A nanobody against a gammaproteobacterial alpha/beta fold hydrolase

The site on this alpha/beta fold hydrolase from Gammaproteobacteria posed a mixed chemical problem. A strand offered backbone groups for hydrogen bonding, while its side chains and the neighboring helices presented valine, alanine and leucine, with a few acidic and polar residues among them. A binder had to cover the hydrocarbon without leaving polar groups buried and unpartnered. None of the nanobodies described here was made or assayed; their structures and binding effects are all predictions.

The target sequence was: MPLYPEVPPRLKAAERFLKQKGVKTLVIVAHSQGATMSSYYLSRNTNDIQGFVAIGMGATQKDSDVNSSISLKTINIPVLDLYGTDDLPGVLETAELRKQAAAHNPQYSQKVIQGANHFFDEMNDELVVAVADWSQQF

The starting nanobody was: QVQLVESGGGLVQAGGSLRLSCVVSGSYSNPIFNGWYRQAPGKQRELVAAITGGGSPHYVDSVKGRFTISKDNAKKTVYLQMNSLKPEDTADYFCNLFVAEVIFQLVWGQGTQVTVSS

Computed backbone of the complex, before any changes:
Amino acid sequence: MPLYPEVPPRLKAAERFLKQKGVKTLVIVAHSQGATMSSYYLSRNTNDIQGFVAIGMGATQKDSDVNSSISLKTINIPVLDLYGTDDLPGVLETAELRKQAAAHNPQYSQKVIQGANHFFDEMNDELVVAVADWSQQF
Amino acid sequence: QVQLVESGGGLVQAGGSLRLSCVVSGSYSNPIFNGWYRQAPGKQRELVAAITGGGSPHYVDSVKGRFTISKDNAKKTVYLQMNSLKPEDTADYFCNLFVAEVIFQLVWGQGTQVTVSS
């Protein structure tokens, strides 16, 4: 059962709205459980999303289809998997699992930011710069 | 539609200077960053400099001390001042804009060419 069942319909509605306005390069940026649900959406739905930035995403739901280590196996768009060295245990301990799940995707990258916690408190510029660097591929 | 148009490229001798401009047209809200990127022949596009919505600049090591990114919100223009140019700076230069909506939007310009002769 999805953790946040309202997230996929909201993402689809937002995608349709922005495409109607002519926007071609759409990127999902999501944090923590929102990133987990976004990965679930991307793995299970036809969409025109061009990139995915996951911030503080864990992979700890061992007996759920919502687990990001399951979702990442079928995501083929560019992914930036961002977390900090001071993030939550569930994020830190599953970093390698998430990387292995995305091993098929040459456009997946995992970046750890020294000193950042789960919320990137006082590290907002570092977060923005990581995304700007990642954006060079689009 | 949001559109970005770069200008200010050209041919310059090593040690010289150029100022690139990126004019943003159209309506948008909540800018996250503007970036300048470059792509040399046969190479991948790479970040050169970025400026956050709050005005904080960032530079890659190869251009620190030589290049300056800035913006003029009234003119909706982002600048890249390039000083002490080297032949290695020869590339097509592109600007972009990343904005937050419910889903984030990334918009690129078409580029301006910079050639630095030795």
């Amino acid at each position: 059962m999805p953790l946040y069942p309202e997230v996929p319909p909201r993402l689809k509605a937002a995608e349709r709205f922005l495409k109607q306005k002519g926007v071609k390069t759409l990127v999902i940026v999501a944090h923590s459980q929102g990133a987990t649900m976004s990965s679930y959406y991307l793995s299970r739905n036809t969409n025109d999303i061009q990139g995915f930035v996951a911030i503080g995403m864990g992979a700890t739901q061992k007996d759920s289809d919502v687990n990001s280590s399951i979702s990442l196996k079928t995501i083929n768009i560019p992914v930036l998997d961002l977390y900090g060295t001071d993030d939550l245990p569930g994020v830190l301990e599953t970093a390698e699992l998430r990387k292995q799940a995305a091993a098929h995707n040459p456009q997946y990258s995992q970046k750890v930011i020294q000193g950042a916690n789960h919320f990137f408190d006082e590290m907002n510029d570092e977060l923005v710069v990581a995304v700007a660097d990642w954006s060079q591929q689009f | 539609q949001v559109q970005l148009v770069e200008s200010g490229g050209g041919l310059v001798q090593a040690g010289g200077s150029l100022r690139l401009s990126c004019v943003v047209s159209g309506s948008y809200s909540n800018p996250i960053f503007n970036g300048w990127y470059r792509q040399a022949p046969g190479k991948q596009r790479e970040l050169v400099a970025a400026i956050t919505g709050g005005g904080s600049p960032h530079y890659v090591d190869s251009v620190k001390g030589r290049f300056t990114i800035s913006k003029d919100n009234a003119k909706k223009t982002v600048y890249l001042q390039m000083n002490s140019l080297k032949p290695e700076d020869t590339a097509d230069y592109f600007c972009n804009l990343f904005v937050a909506e419910v889903i984030f939007q990334l918009v690129w310009g078409q580029g301006t060419q910079v050639t630095v002769s030795s």

Numbering runs sequentially along each chain and follows no antibody scheme. In the starting model, the binder's CDR3 lay along the strand, with Phe104 and Leu106 making backbone hydrogen bonds to target Val27 and Thr25, respectively. CDR1, CDR2 and several framework residues met the target's helix between Asp125 and Gln136. A script chose the changes, making each mutant from the best nanobody so far, which I call the template.

The first mutant combined Ser56→His in CDR2 with Asn96→Tyr in CDR3. The serine had hydrogen-bonded to target Asp125, and the asparagine had only grazed target Ser135. Predicted affinity fell sharply. The nanobody could no longer be placed reliably, so there were no new contacts to read. Rings may have been too bulky where small polar groups had sat, though either change could have been responsible.

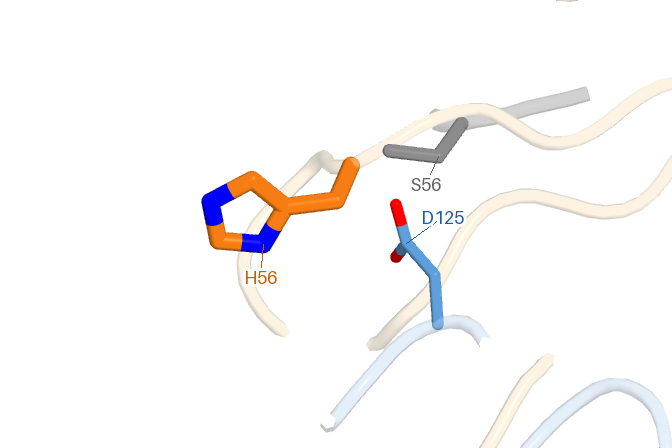
Ser56→His near target Asp125, with the old side chain in gray, the new one in orange and the target in blue. In every panel, a dashed line is a polar contact in that particular model; the text goes by what most predictions agree on, which may be fewer bonds.

Next came His58→Tyr in CDR2 and Glu101→Asp in CDR3. The histidine had rested on target Val129, while the glutamate had no persistent partner. This mutant scored above the starting design and became the template. Tyr58 still lay on Val129, Asp101 remained free of steady contact, and binder Leu47 gained packing against target Ala132. The larger ring may have covered the valine better, but the contacts did not establish which change mattered.

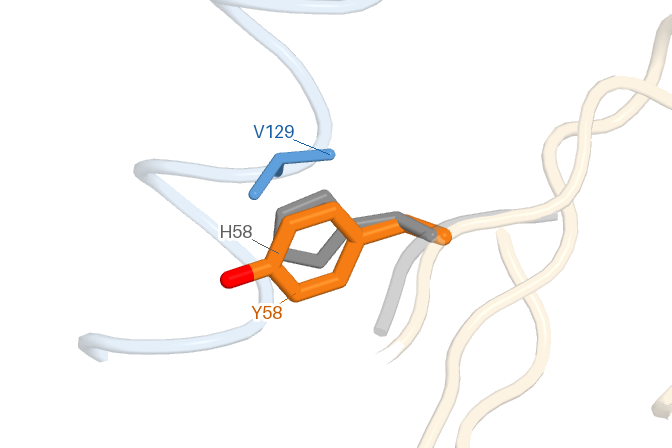
His58→Tyr beside target Val129.

Ser56→His was then paired with Phe104→Met. Ser56 had bonded to target Asp125, and Phe104, besides pairing with the strand backbone, had laid its ring over target Val27 and Val29. The mutant ranked far lower than the template and had no dependable pose. Both mutants carrying His56 had now fared badly, which cast suspicion on the histidine, but trading a flat ring for flexible methionine could also have been costly.

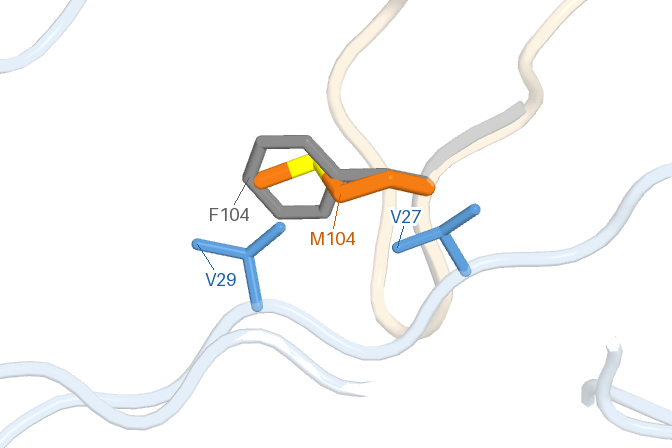
Phe104→Met with target Val27 and Val29.

Two CDR3 changes followed, Val102→Thr and Gln105→Val. Val102 had touched target Ala14, and Gln105 had brushed target Leu18, Thr25 and Leu26. Predicted binding improved, and both changes were carried forward. Thr102 had no lasting contact, Val105 packed against target Lys24, and binder Ile103 drew away from target Ala14, Glu15 and Leu26. These contacts hardly explained a gain. One possibility is that valine, which favors extended backbone, steadied the segment paired with the target's strand.

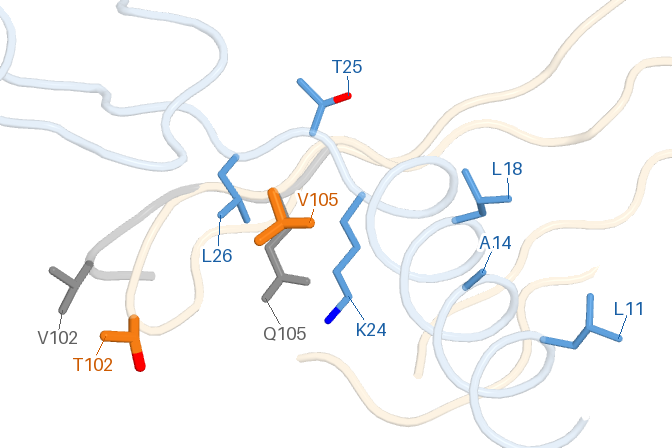
Gln105→Val and Val102→Thr, with target residues including Ala14, Leu18, Lys24 and Thr25.

Phe98→Pro and Leu106→Phe were tried together in CDR3. Phe98 had bridged the target's strand and helix through Val27, Val29 and Val131, while Leu106 had lain against target Thr25, Ser135 and Phe138. The result scored far below the template. The nanobody sat differently: Pro98 made no stable contact, and Phe106 moved onto target Val29 and Val131, switching its backbone bond from Thr25 to Val27. The new ring seemed to occupy the patch that the old one had vacated, at the expense of the original strand register.

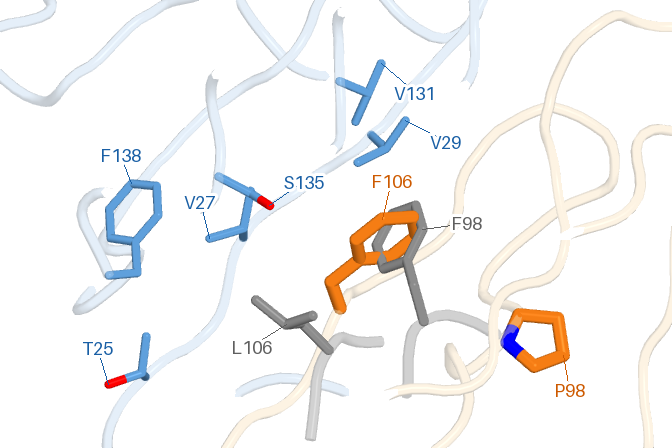
Leu106→Phe and Phe98→Pro with target Thr25, Val27, Val29, Val131, Ser135 and Phe138.

Another mutant joined Thr52→Ser in CDR2 to the reversion Thr102→Val. Thr52 had leaned on target Val128, and Thr102 had lacked a steady partner. Predicted affinity fell. Ser52 still reached Val128, Val102 met target Ala14, Phe17 and Leu18, and binder Ile103 regained target Leu26. However, binder Tyr37 and Asn96 lost their hydrogen bonds to target Ser135. Those bonds, or the methyl group of Thr52, may have been worth more than the added packing.

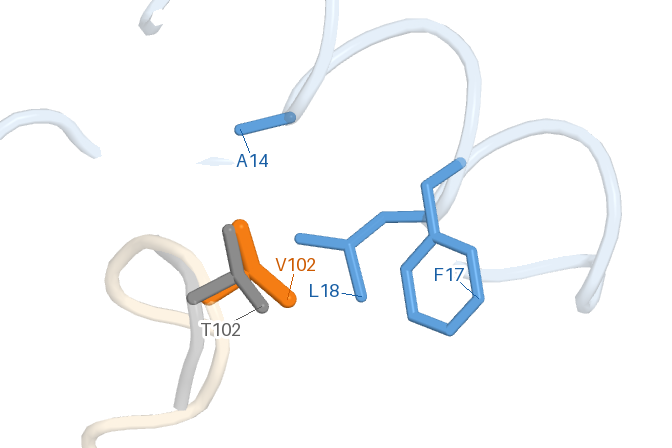
Thr102→Val near target Ala14, Phe17 and Leu18, with the old binder laid onto the new pose.

Phe33→Val in CDR1 came with Ile103→Arg in CDR3. The phenylalanine had covered Val128, Val131 and Ala132 on the target's helix, and the isoleucine had touched target Val27. Predicted binding was greatly reduced, and no trustworthy complex emerged. Shrinking one hydrophobic side chain and putting a charge on another could each have undermined the fit to this nonpolar surface.

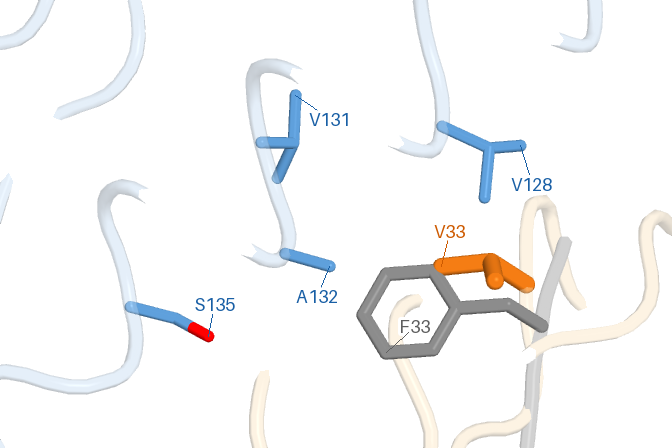
Phe33→Val with target Val128, Val131, Ala132 and Ser135.

The next pair was Thr52→Ile and Phe98→Gly, replacing residues that had contacted target Val128 and the target's Val27, Val29 and Val131 cluster, respectively. It ranked far lower, with its placement uncertain. Glycine removed the whole side chain and probably loosened the loop, although a contribution from the bulkier Ile52 could not be excluded.

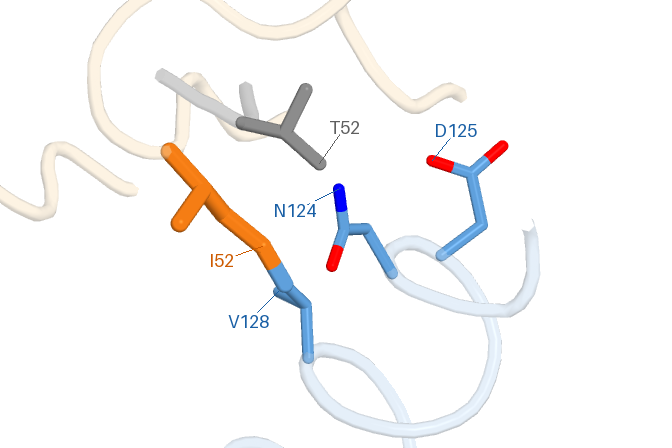
Thr52→Ile near target Asn124, Asp125 and Val128.

Phe98→Glu, made alone, replaced the ring over that same valine cluster. Predicted affinity dropped steeply, and the model offered no convincing pose. Here the loss belonged to a single position. A carboxylate would presumably have had to shed water among valines that could offer it no compensating interaction.

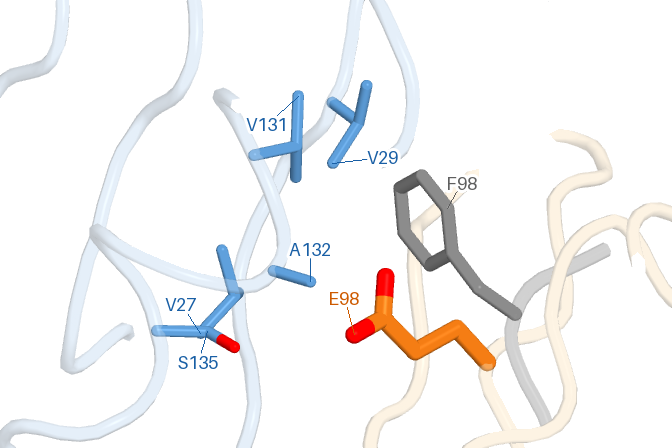
Phe98→Glu with target Val27, Val29, Val131, Ala132 and Ser135.

Phe33→His was also a single change, at the residue covering target Val128, Val131 and Ala132. It scored far below the template, and its position on the target was unresolved. Keeping an aromatic ring was evidently insufficient, probably because the smaller, more polar imidazole was a poor match for a face made of methyl groups.

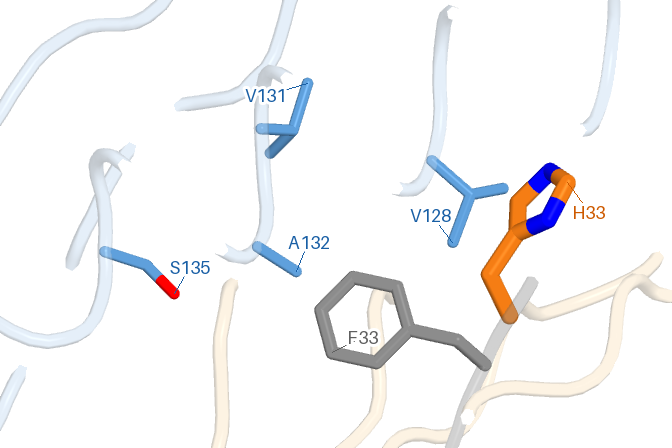
Phe33→His with target Val128, Val131, Ala132 and Ser135.

Leu106→Thr and Val107→Phe altered neighbors in CDR3. Leu106 had bonded to the backbone of target Thr25 and packed against it, Ser135 and Phe138; Val107 had just skimmed target Val23 and Lys24. There was a large fall in predicted affinity, with no reliable structure to inspect. Threonine could in principle have kept the backbone bond, so lost leucine packing or crowding by the new ring seemed the likelier cause.

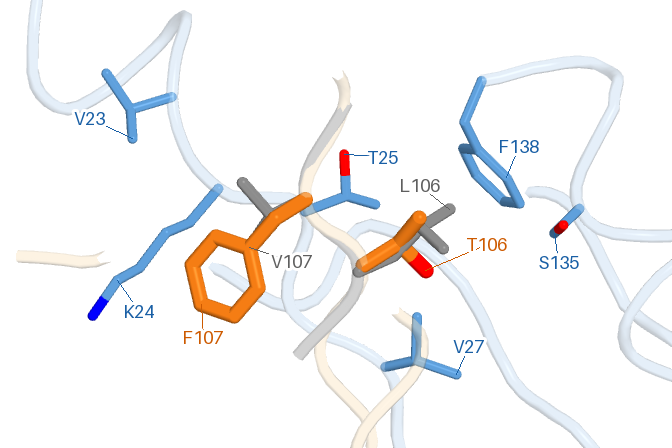
Leu106→Thr and Val107→Phe, laid onto the earlier design's pose, with target residues including Val23, Lys24, Thr25 and Phe138.

Phe33→Thr was combined with Val107→Thr. The ring had sat on target Val128, Val131 and Ala132, whereas the valine had made only glancing contact with target Val23 and Lys24. This mutant ranked much lower and could not be positioned with confidence. Since histidine alone had been so costly at position 33, I suspect the loss of phenylalanine, though Thr107 was never examined separately.

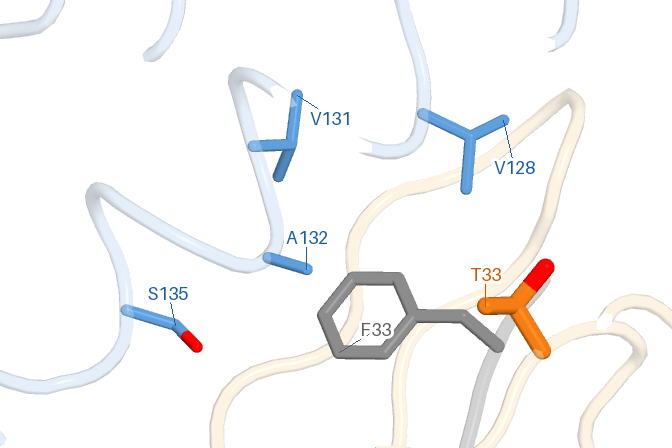
Phe33→Thr, laid onto the earlier design's pose, with target Val128, Val131, Ala132 and Ser135.

Ile103→Leu moved a branch point in a side chain that had been resting on target Val27. Predicted affinity rose, and this mutant became the template. Leu103 packed against Ala14 and Leu18 on the target's other helix at the site. With size and hydrophobicity nearly unchanged, shape was the likely reason: branching one carbon farther out may have let the methyl groups settle against that helix.

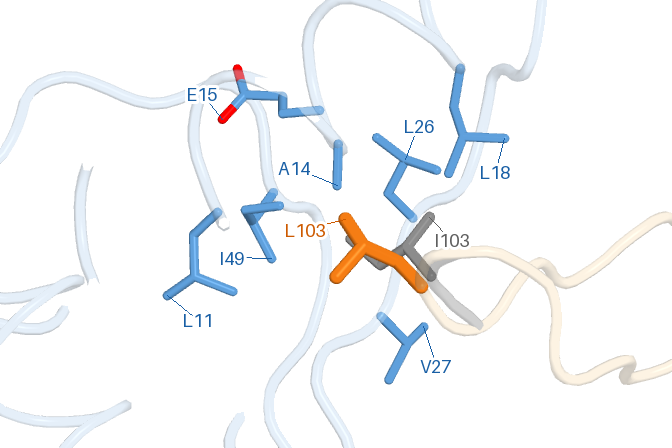
Ile103→Leu, with the old binder laid onto the new pose, among target residues including Ala14, Leu18 and Val27.

Two reversions, Tyr58→His and Thr102→Val, were then made together. In this template, Tyr58 lay on target Val129 and Thr102 touched target Ala14. Predicted binding was essentially unchanged, and the template was retained. Each restored residue kept the same partner. Unless opposing effects canceled, both positions tolerated either residue, a reason for caution in crediting the earlier gains to Tyr58 or Thr102.

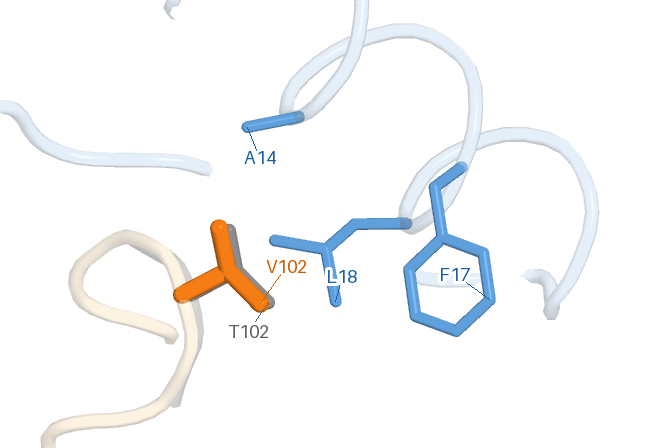
Thr102→Val with target Ala14, Phe17 and Leu18.

Phe98→Pro was next made on its own, again replacing the contact with target Val27, Val29 and Val131. The mutant scored far below the template. Its pose shifted, and the proline found no consistent partner. This change was therefore damaging even with Leu106 intact, probably because proline could not span the valines and also constrained the backbone.

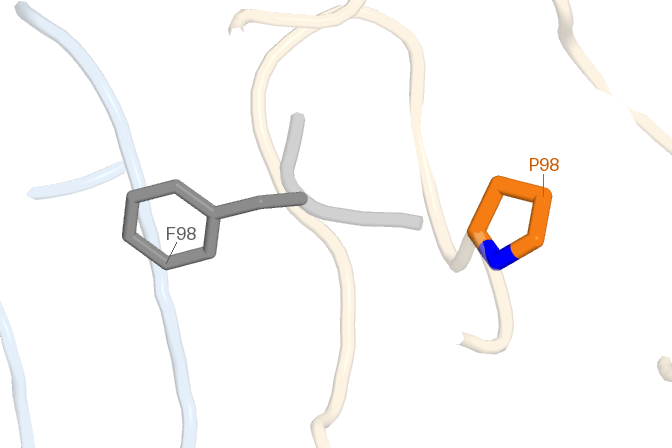
Phe98→Pro, with the old binder laid onto the new pose and no target residue near enough to draw.

Ile32→Leu in CDR1 accompanied Leu103→Arg. Ile32 had packed against target Val128, and Leu103 against target Ala14 and Leu18. Predicted binding was much reduced. Leu32 scarcely reached Val128, and Arg103 kept only Ala14. Nearby, binder Thr102 lost target Ala14, binder Phe104 lost its packing on target Val27, and binder Val105 shifted from target Val23 to Lys24. The charge may have unsettled CDR3, consistent with the earlier Arg103 mutant, but neither case isolated arginine.

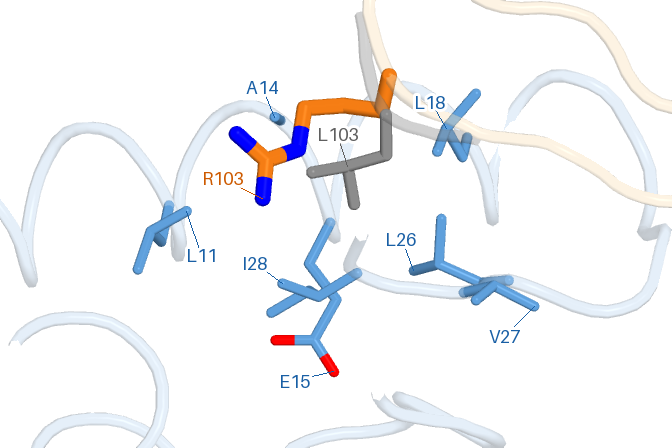
Leu103→Arg among target residues including Ala14, Glu15, Leu18 and Val27.

Phe98→Leu and Leu103→Phe exchanged side chains between the position on target Val27, Val29 and Val131 and the one on target Ala14 and Leu18. The swap ranked far lower. Phe103 reached widely, to target Leu11, Ala14, Glu15, Leu18, Leu26, Ile28 and Ile49, but Leu98 retained only a faint touch on target Val131. Broad contact at position 103 apparently could not make up for uncovering the valine cluster, although the larger ring may have introduced strain of its own.

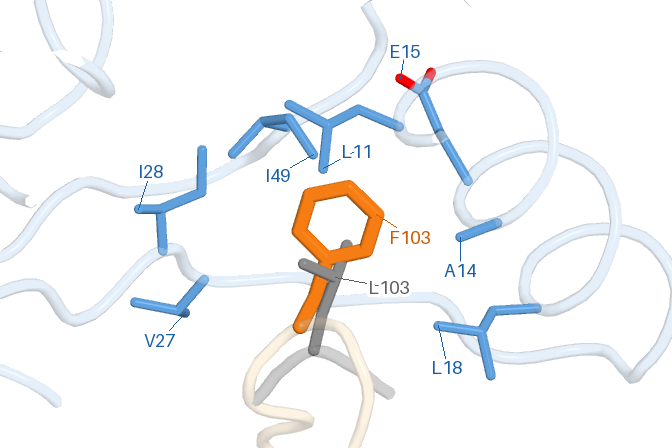
Leu103→Phe with target Leu11, Ala14, Glu15, Leu18, Val27, Ile28 and Ile49.

The best design overall was the template produced by Ile103→Leu, which also carried His58→Tyr, Glu101→Asp, Val102→Thr and Gln105→Val. It ranked far higher than the starting nanobody, and its interface was predicted with confidence.

Its sequence was: QVQLVESGGGLVQAGGSLRLSCVVSGSYSNPIFNGWYRQAPGKQRELVAAITGGGSPYYVDSVKGRFTISKDNAKKTVYLQMNSLKPEDTADYFCNLFVADTLFVLVWGQGTQVTVSS

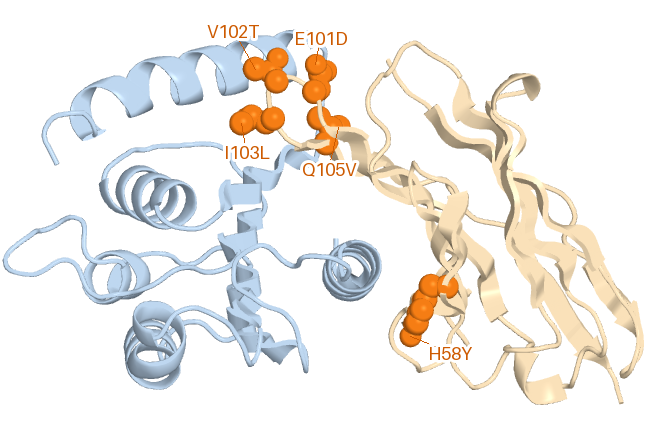
The whole final complex, with the target in pale blue, the binder in pale orange and side chains that differ from the start as orange spheres.

The predictions favored a binder that covered the target's valines with two phenylalanines: Phe98 across target Val27, Val29 and Val131, and Phe33 on target Val128, Val131 and Ala132. They also preferred leucine to isoleucine at binder position 103, facing target Ala14 and Leu18. Single changes supported all three choices. Paired changes gave weaker grounds for keeping binder Phe104 and Leu106, hydrophobic and in register with the target's strand, along with Ile32 and Thr52 against target Val128. The best model retained hydrogen bonds from binder Ser56 to target Asp125 and from binder Tyr37 and Asn96 to target Ser135, while binder positions 58 and 102 appeared more forgiving.

The predictions argued against smaller or polar residues at binder positions 33 and 98 and, less certainly, against arginine at 103 or rings at 56 and 96. Extra contacts elsewhere were not rewarded when they came with an uncovered valine cluster or lost hydrogen bonds.